# Shaping a nanobody against ribonuclease H

A tryptophan sits on a β-strand of our target, bacterial ribonuclease H, on a face where strands, helices and loops meet. The enzyme cleaves the RNA of RNA–DNA hybrids.

Target sequence: MKSVKLFSDGSCLGNPGAGGWAYILQYGDAIKKASGAEAMTTNNQMELTAAIMGLSALKQPCRVELFTDSEYVVKAISSWLAKWVATDFKGKKNADLWRRYLAAAAPHEIKASWVKGHAGHPQNEECDAMARAAAEAIKG

Starting nanobody: QLQLVESGGGLVQAGGSLRLSCTASGSTTSMGWFRQGPGKEREFVAYISEWYGEIYYADSVKGRFTISRDNAKNTLYLQMNSLKSEDTAVYYCAAEQGRVNARLVWGKGTRVTVSS

Predicted complex (target, then binder):
Amino acid sequence: MKSVKLFSDGSCLGNPGAGGWAYILQYGDAIKKASGAEAMTTNNQMELTAAIMGLSALKQPCRVELFTDSEYVVKAISSWLAKWVATDFKGKKNADLWRRYLAAAAPHEIKASWVKGHAGHPQNEECDAMARAAAEAIKG
Amino acid sequence: QLQLVESGGGLVQAGGSLRLSCTASGSTTSMGWFRQGPGKEREFVAYISEWYGEIYYADSVKGRFTISRDNAKNTLYLQMNSLKSEDTAVYYCAAEQGRVNARLVWGKGTRVTVSS
């Protein structure tokens, strides 16, 4: 099983508002990058969408280390999600998006690591720039 | 091309109620209401996100306005209760088509005037 690093970031210009997401997948020297935009979204939705899109780009089961500055994403993946699934997301926001995460994550082994700001990982700084640019472009 | 037609605007006294409707001519993924008051920028009011399975309200309207959608009629509603003079605006229906890089499609708007 390949070990890959997934860097992700989301950006939103309102709550809700125009938003962007970005990821960078890294396996040794191989790098894949992508970004996208949403006309009406939230920061938490873009943070989670970035992770989903990155996982969905993997062509085979991987051991994935996910790096994000989203405490929401990290805490959910590391702790909350098991309980939310058990209760069918009763009273929880973004249930449909989390179900998409679970589908994308199913083939993989995932460890989420929180990154304060963007310190120590130039790839997260690049994701921030890509996500922000996408949000600004769709805003108009 | 998707078209959005709003109706239900009018003059109403403060404390009163009004129900806005927006009929879409084709398929949408998410729909919502925005408004533009005199001399102000267009602002978010309420939104139903099909993609995220969420309903959002601006803080200024929470508890007073209710957004809902009738998929069979392809119609979006905004029930506005306990209206205030600050709610005076042109109300716009907006919708998304598709997903990635979607831009909002806008209706022509319906005017709501709240008198004191």

Every structure here is computed, and every binding outcome is a prediction drawn from a modeled interface, not a measurement. Each step mutates the running best, initially the starting nanobody. Numbering is sequential along each chain and follows no antibody scheme. Mutations are always in the binder, mostly in its binding loops, the CDRs.

## Step 1: Y52F+N101L

In CDR2, binder Y52 hydrogen-bonds to target T41 and rests against T41, Q45 and L97. In CDR3, binder N101 grazes target A37 and I138. Would Y52F+N101L be preferred over the running best?

Prediction: No, the running best is expected to bind better. The variant has no reliable pose to inspect. Both mutations remove polar groups, but their effects cannot be separated.

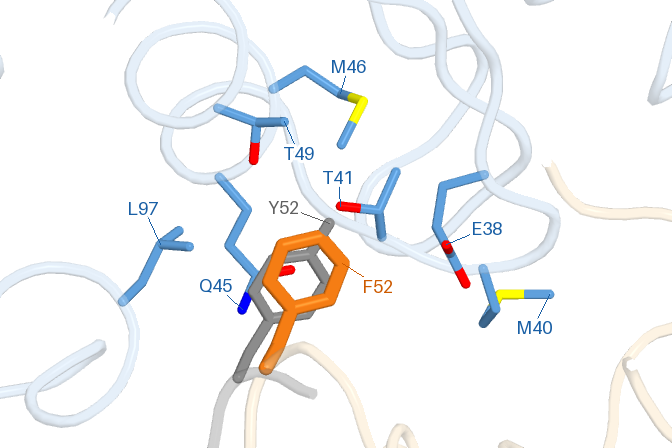
Y52F near target T41, Q45 and L97, with the old side chain gray, the new one orange and target residues blue. Throughout, dashed lines are the polar contacts of just the one model drawn; a bond that most other predictions lack is treated as absent in the text.

## Step 2: Y52S

Serine replaces the same tyrosine, removing the ring that meets target T41, Q45 and L97. Should Y52S bind more tightly or more loosely than the running best?

Prediction: Far more tightly in the model, and Y52S becomes the running best. S52 touches only target L97, and the pose shifts. Binder S30 gains a hydrogen bond to target E38, and binder Y47 reaches target E38 and A39. Binder F34, F44 and E54 lose contacts with target M40, P16 and N94, respectively. The small side chain probably lets the nanobody seat itself better.

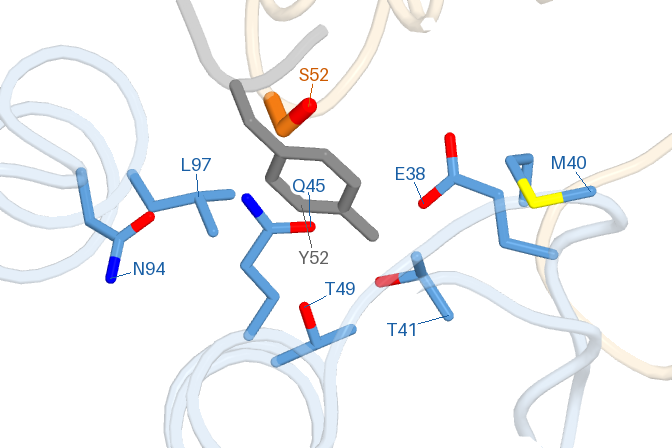
Y52S beside target T41, Q45 and L97.

## Step 3: L104I

Binder L104, late in CDR3, lies against target A39 and I138. True or false: L104I is expected to bind less tightly than the running best.

Prediction: True, far less tightly, with no dependable modeled pose. Isoleucine is just as large but branches nearer the backbone, so shape may matter here.

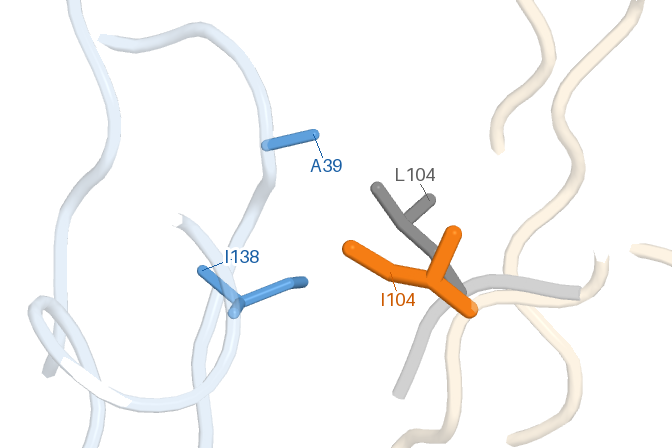
L104I laid onto the earlier pose, beside target A39 and I138.

## Step 4: Y47D+S52V

Binder Y47, just before CDR2, covers target E38, A39 and M40, while binder S52 touches target L97. Is Y47D+S52V likely to strengthen binding?

Prediction: No, predicted binding is far weaker, and the placement is uncertain. Aspartate would trade a broad ring for a negative charge near target E38, though the branched valine may also contribute.

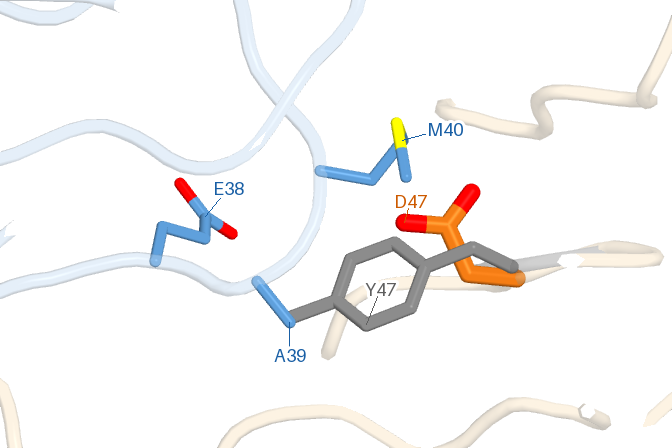
Y47D laid onto the earlier pose, near target E38, A39 and M40.

## Step 5: E50D+Y56I

In CDR2, the backbone of binder E50 hydrogen-bonds to target R100. Just past that loop, binder Y56 contacts target P16, M40 and T41 and hydrogen-bonds to Q45. Would E50D+Y56I be preferred for engaging the target?

Prediction: No, the running best is computed to bind far better. No convincing pose emerges. Isoleucine lacks tyrosine's ring and hydroxyl, a plausible cost, but neither mutation is tested alone.

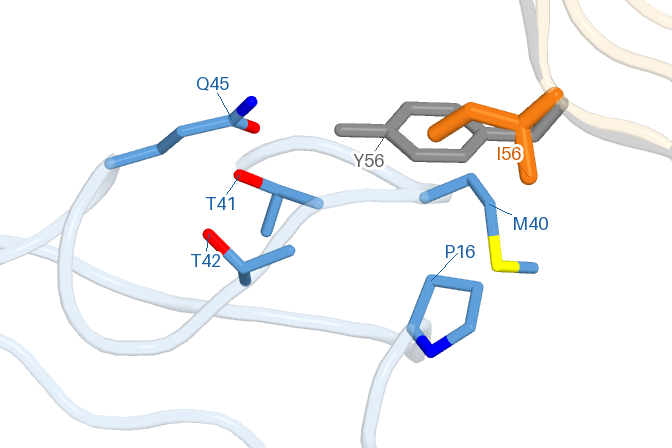
Y56I laid onto the earlier pose, among target P16, M40, T41 and Q45.

## Step 6: S30R

Binder S30, in CDR1, hydrogen-bonds to target E38. Should S30R bind more tightly or more loosely?

Prediction: Far more loosely in the model, which finds no settled pose. Arginine could in principle pair with glutamate, but there may be room here only for a short partner.

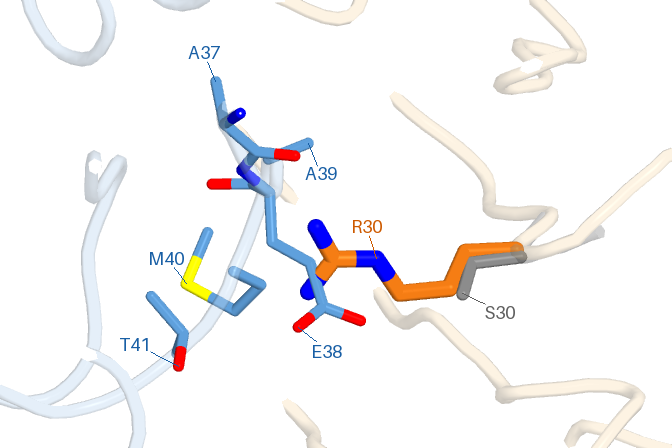
S30R laid onto the earlier pose, near target E38, A39 and M40.

## Step 7: S52K

Binder S52, against the helical L97 of the target, becomes lysine. True or false: S52K is expected to bind less tightly than the running best.

Prediction: True, and the predicted loss is large. The variant cannot be placed reliably. A long, charged side chain probably undoes the fit that serine allows.

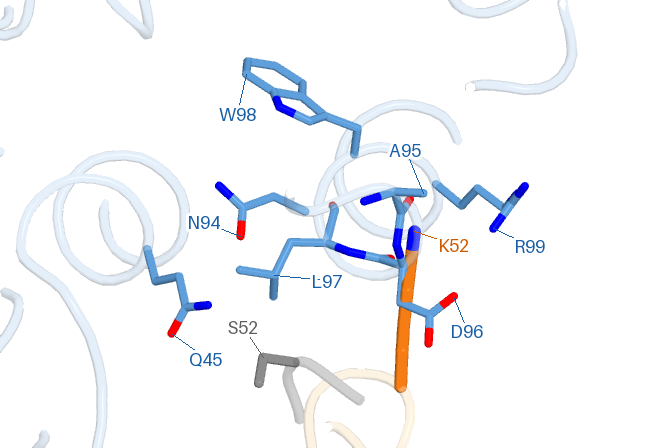
S52K laid onto the earlier pose, near target Q45, D96 and L97.

## Step 8: G53K+R99L

Binder G53, in CDR2, brushes target D96, and binder R99, in CDR3, leans on target M53. Is G53K+R99L likely to strengthen binding?

Prediction: Yes, predicted binding improves, and both mutations join the running best. K53 lies against the acidic target D96, although also near the like-charged R100. L99 packs against target W21, the strand tryptophan, and E38, while its backbone hydrogen-bonds to W21 and the A37 backbone. Binder W51 replaces Y47 against target E38. Leucine plausibly suits the aromatic surface, but the credit belongs to the pair.

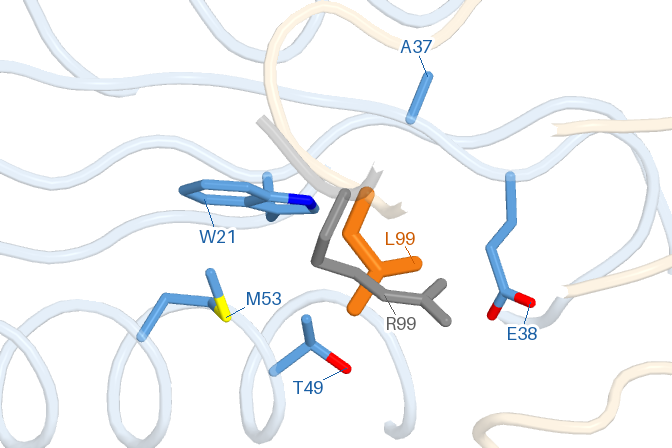
R99L among target W21, A37, E38 and M53.

## Step 9: L99V+R103M

Binder L99 engages target W21, A37 and E38, while binder R103, also in CDR3, skims target A137 and I138. Would L99V+R103M be preferred over the running best?

Prediction: No, the running best is expected to bind far better. V99 keeps the backbone bond to target W21 and touches M53, but loses the W21 and E38 packing and the A37 bond. M103 makes no lasting contact, and binder W51 and A102 leave target E38 and A37, respectively. Valine may be too short, though its effect is not isolated.

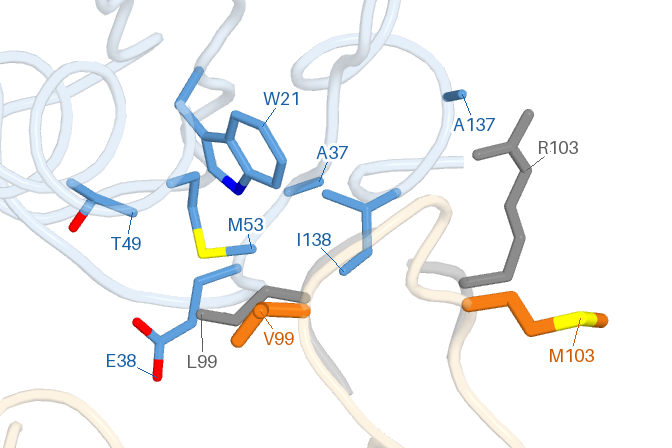
L99V+R103M with target W21, A37, M53, A137 and I138.

## Step 10: S52R

Arginine replaces binder S52, which touches target L97. Should S52R bind more tightly or more loosely?

Prediction: Far more loosely, with no trustworthy modeled pose. As with lysine, length and charge are the likely obstacles.

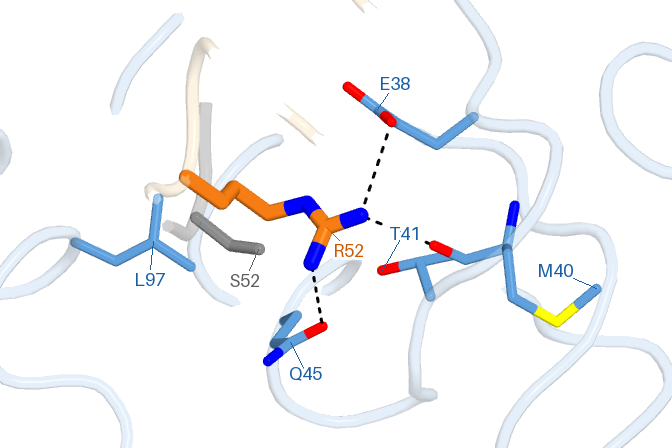
S52R near target E38, T41, Q45 and L97.

## Step 11: V100Y

Binder V100, in CDR3, rests on target W21. True or false: V100Y is expected to bind less tightly than the running best.

Prediction: False; predicted binding is roughly equal, and V100 stays. Y100 touches target W21 and M53, and binder L99 also reaches M53. Binder A102 exchanges target A37 for A134 and a backbone bond with I138, while binder N101 loses its backbone bond with target S35. The gains and losses appear to cancel.

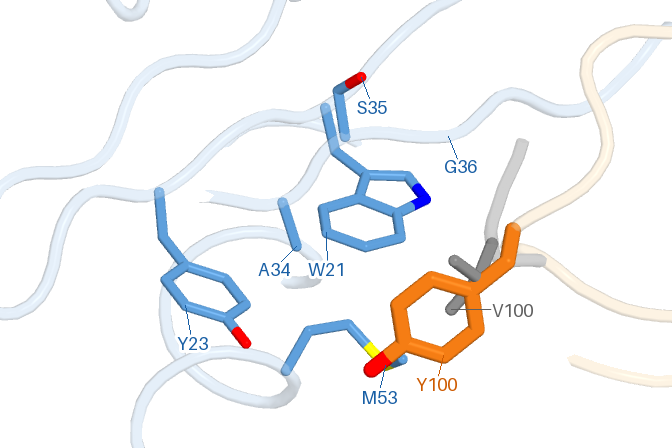
V100Y beside target W21, S35 and M53.

## Step 12: K53G+N101L

Binder K53 lies against target D96 and near R100, and binder N101 pairs backbone to backbone with target S35. Is K53G+N101L likely to strengthen binding?

Prediction: No, it probably weakens it greatly, and the pose is unresolved. Glycine gives up side-chain packing, and leucine might disturb the backbone pairing. N101L also features in step 1, but never alone, so the cause remains open.

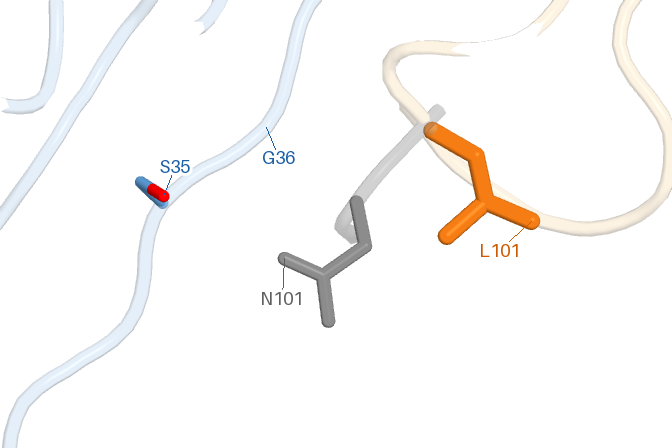
N101L laid onto the earlier pose, beside target S35 and G36.

## Step 13: E50S+S52F

Binder E50 bonds through its backbone to target R100, and binder S52 meets target L97. Would E50S+S52F be preferred for engaging the target?

Prediction: No, the running best is computed to bind far better. F52 spreads over target E38, T41, Q45, M46 and L97, and binder F34 and E54 gain contacts. However, S50 only grazes target R100, binder S30 loses its bond to target E38, and binder W51 leaves target E38 and I52. The ring may gain its contacts at the expense of better ones, though E50S could share the blame.

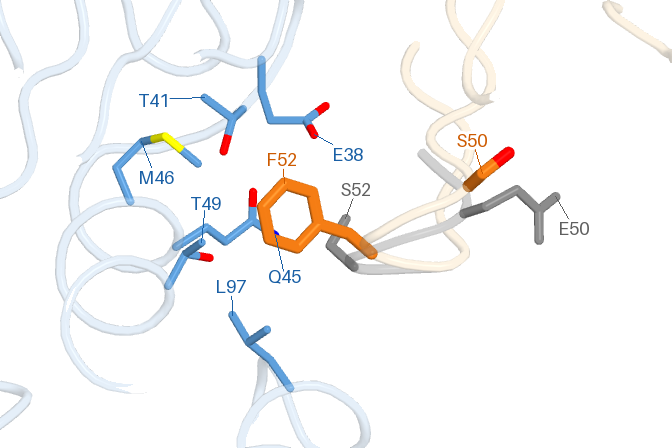
E50S+S52F with target E38, T41, Q45, M46 and L97.

## Step 14: L104I

With K53 and L99 now in the binder, its L104 still contacts target A39 and I138. Should L104I bind more tightly or more loosely in this setting?

Prediction: Far more loosely in the model, as before. I104 keeps both partners, and only the contact of binder W51 with target E38 disappears. The contacts do not explain so large a drop.

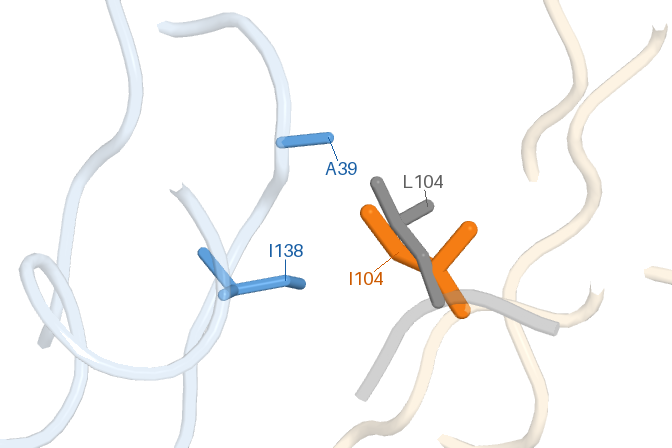
L104I beside target A39 and I138.

## Step 15: E54D+E96Q

Binder E54, in CDR2, hardly reaches target Q45. Binder E96, early in CDR3, hydrogen-bonds to the target's A39 backbone and touches I138 and the like-charged E38. True or false: E54D+E96Q is expected to bind less tightly than the running best.

Prediction: False; it is predicted to bind more tightly, and both mutations are carried forward. D54 hydrogen-bonds to target Q45. Q96 stays against target E38 and bonds to the A37 and A39 backbones. Binder W51 loses target E38, and binder L99 loses its bond to target W21. Relief of charge repulsion and the new hydrogen bonds probably outweigh those losses, though the two mutations are not separated.

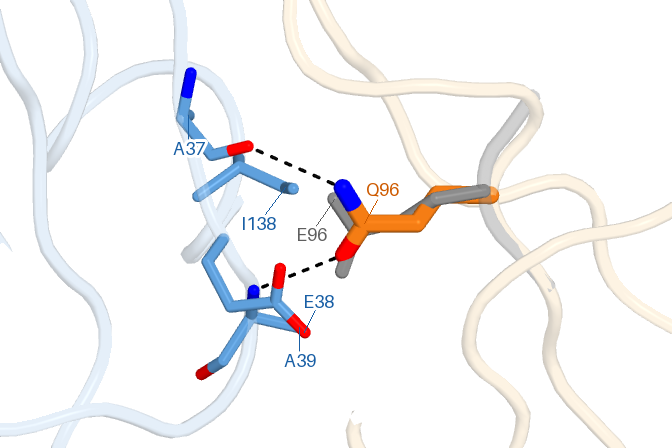
E96Q among target A37, E38, A39 and I138.

## Step 16: Q96R

Binder Q96 sits against target E38 and bonds to the backbone on either side of it. Is Q96R likely to strengthen binding?

Prediction: No, computed binding is far weaker, with no credible pose. As at binder position 30, an opposite charge near target E38 seems unable to compensate for poor fit.

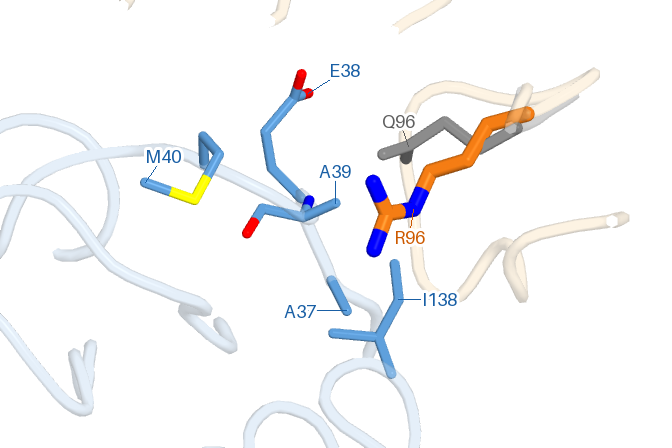
Q96R laid onto the earlier pose, near target A37, E38 and A39.

## Step 17: R103H

Binder R103 rests on target A137, in the last helix. Would R103H be preferred over the running best?

Prediction: No; neither is expected to bind better, so R103 stays. H103 just brushes target I138, and binder L99 regains its backbone bond to target W21. This position seems to contribute little.

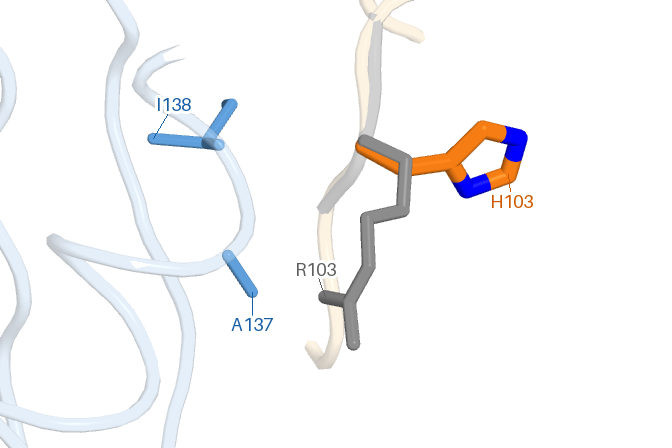
R103H beside target A137 and I138.

## Step 18: S52D

Aspartate replaces binder S52 next to target L97. Should S52D bind more tightly or more loosely?

Prediction: Far more loosely in the model. D52 makes only glancing contact with target Q45, D96 and L97. Binder E50 loses its bond to target R100, and binder R103 leaves target A137. Even a short charged residue seems unwelcome, perhaps because it lies near a leucine and another acid.

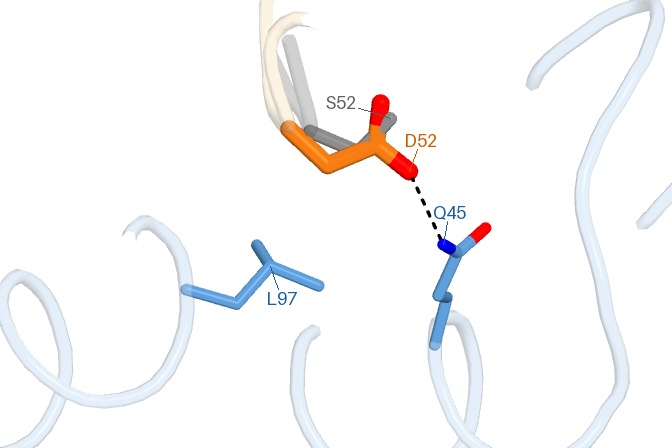
S52D beside target Q45 and L97.

## What this target wants from a binder

The overall best is the step 15 design, Y52S+G53K+E54D+E96Q+R99L. It is predicted to bind far better than the start, through a confidently modeled interface.

Final sequence: QLQLVESGGGLVQAGGSLRLSCTASGSTTSMGWFRQGPGKEREFVAYISEWSKDIYYADSVKGRFTISRDNAKNTLYLQMNSLKSEDTAVYYCAAQQGLVNARLVWGKGTRVTVSS

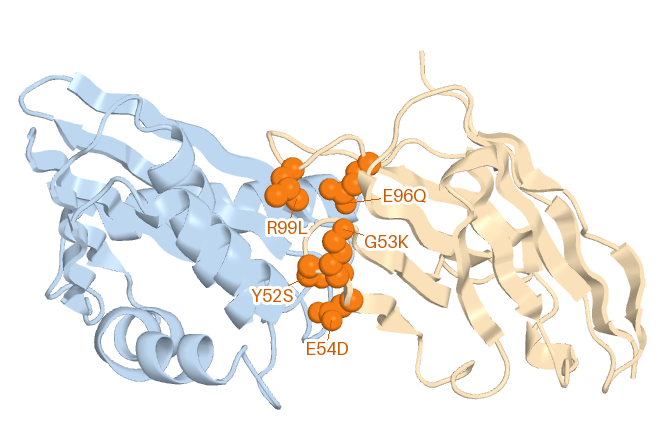
The whole final complex, with the target pale blue, the binder pale orange and side chains that differ from the start as orange spheres.

Around target E38, the predictions favor neutral partners: hydrogen bonds from binder S30 and S49, packing from Y47, and a glutamine at 96 that bonds to the neighboring target backbone. Along the strands, they favor binder L99 and V100 against target W21, with backbone pairing to target A37 and S35, and binder L104 against target A39 and I138.

Toward the helices, binder W51 lies against target T49, I52, M53, L97 and R100, although no step tests it. The predictions favor a small, uncharged serine beside it at 52. Binder K53 meets target D96, and binder D54 and Y56 hydrogen-bond to target Q45. The gains with K53, D54, Q96 and L99 all come from paired mutations.

In the binder, the predictions tolerate tyrosine at 100 and histidine at 103. They disfavor bulk or charge at 52, arginine at 30 or 96, and isoleucine at 104. Overall, they favor a close fit over extra contacts or an apparently complementary charge.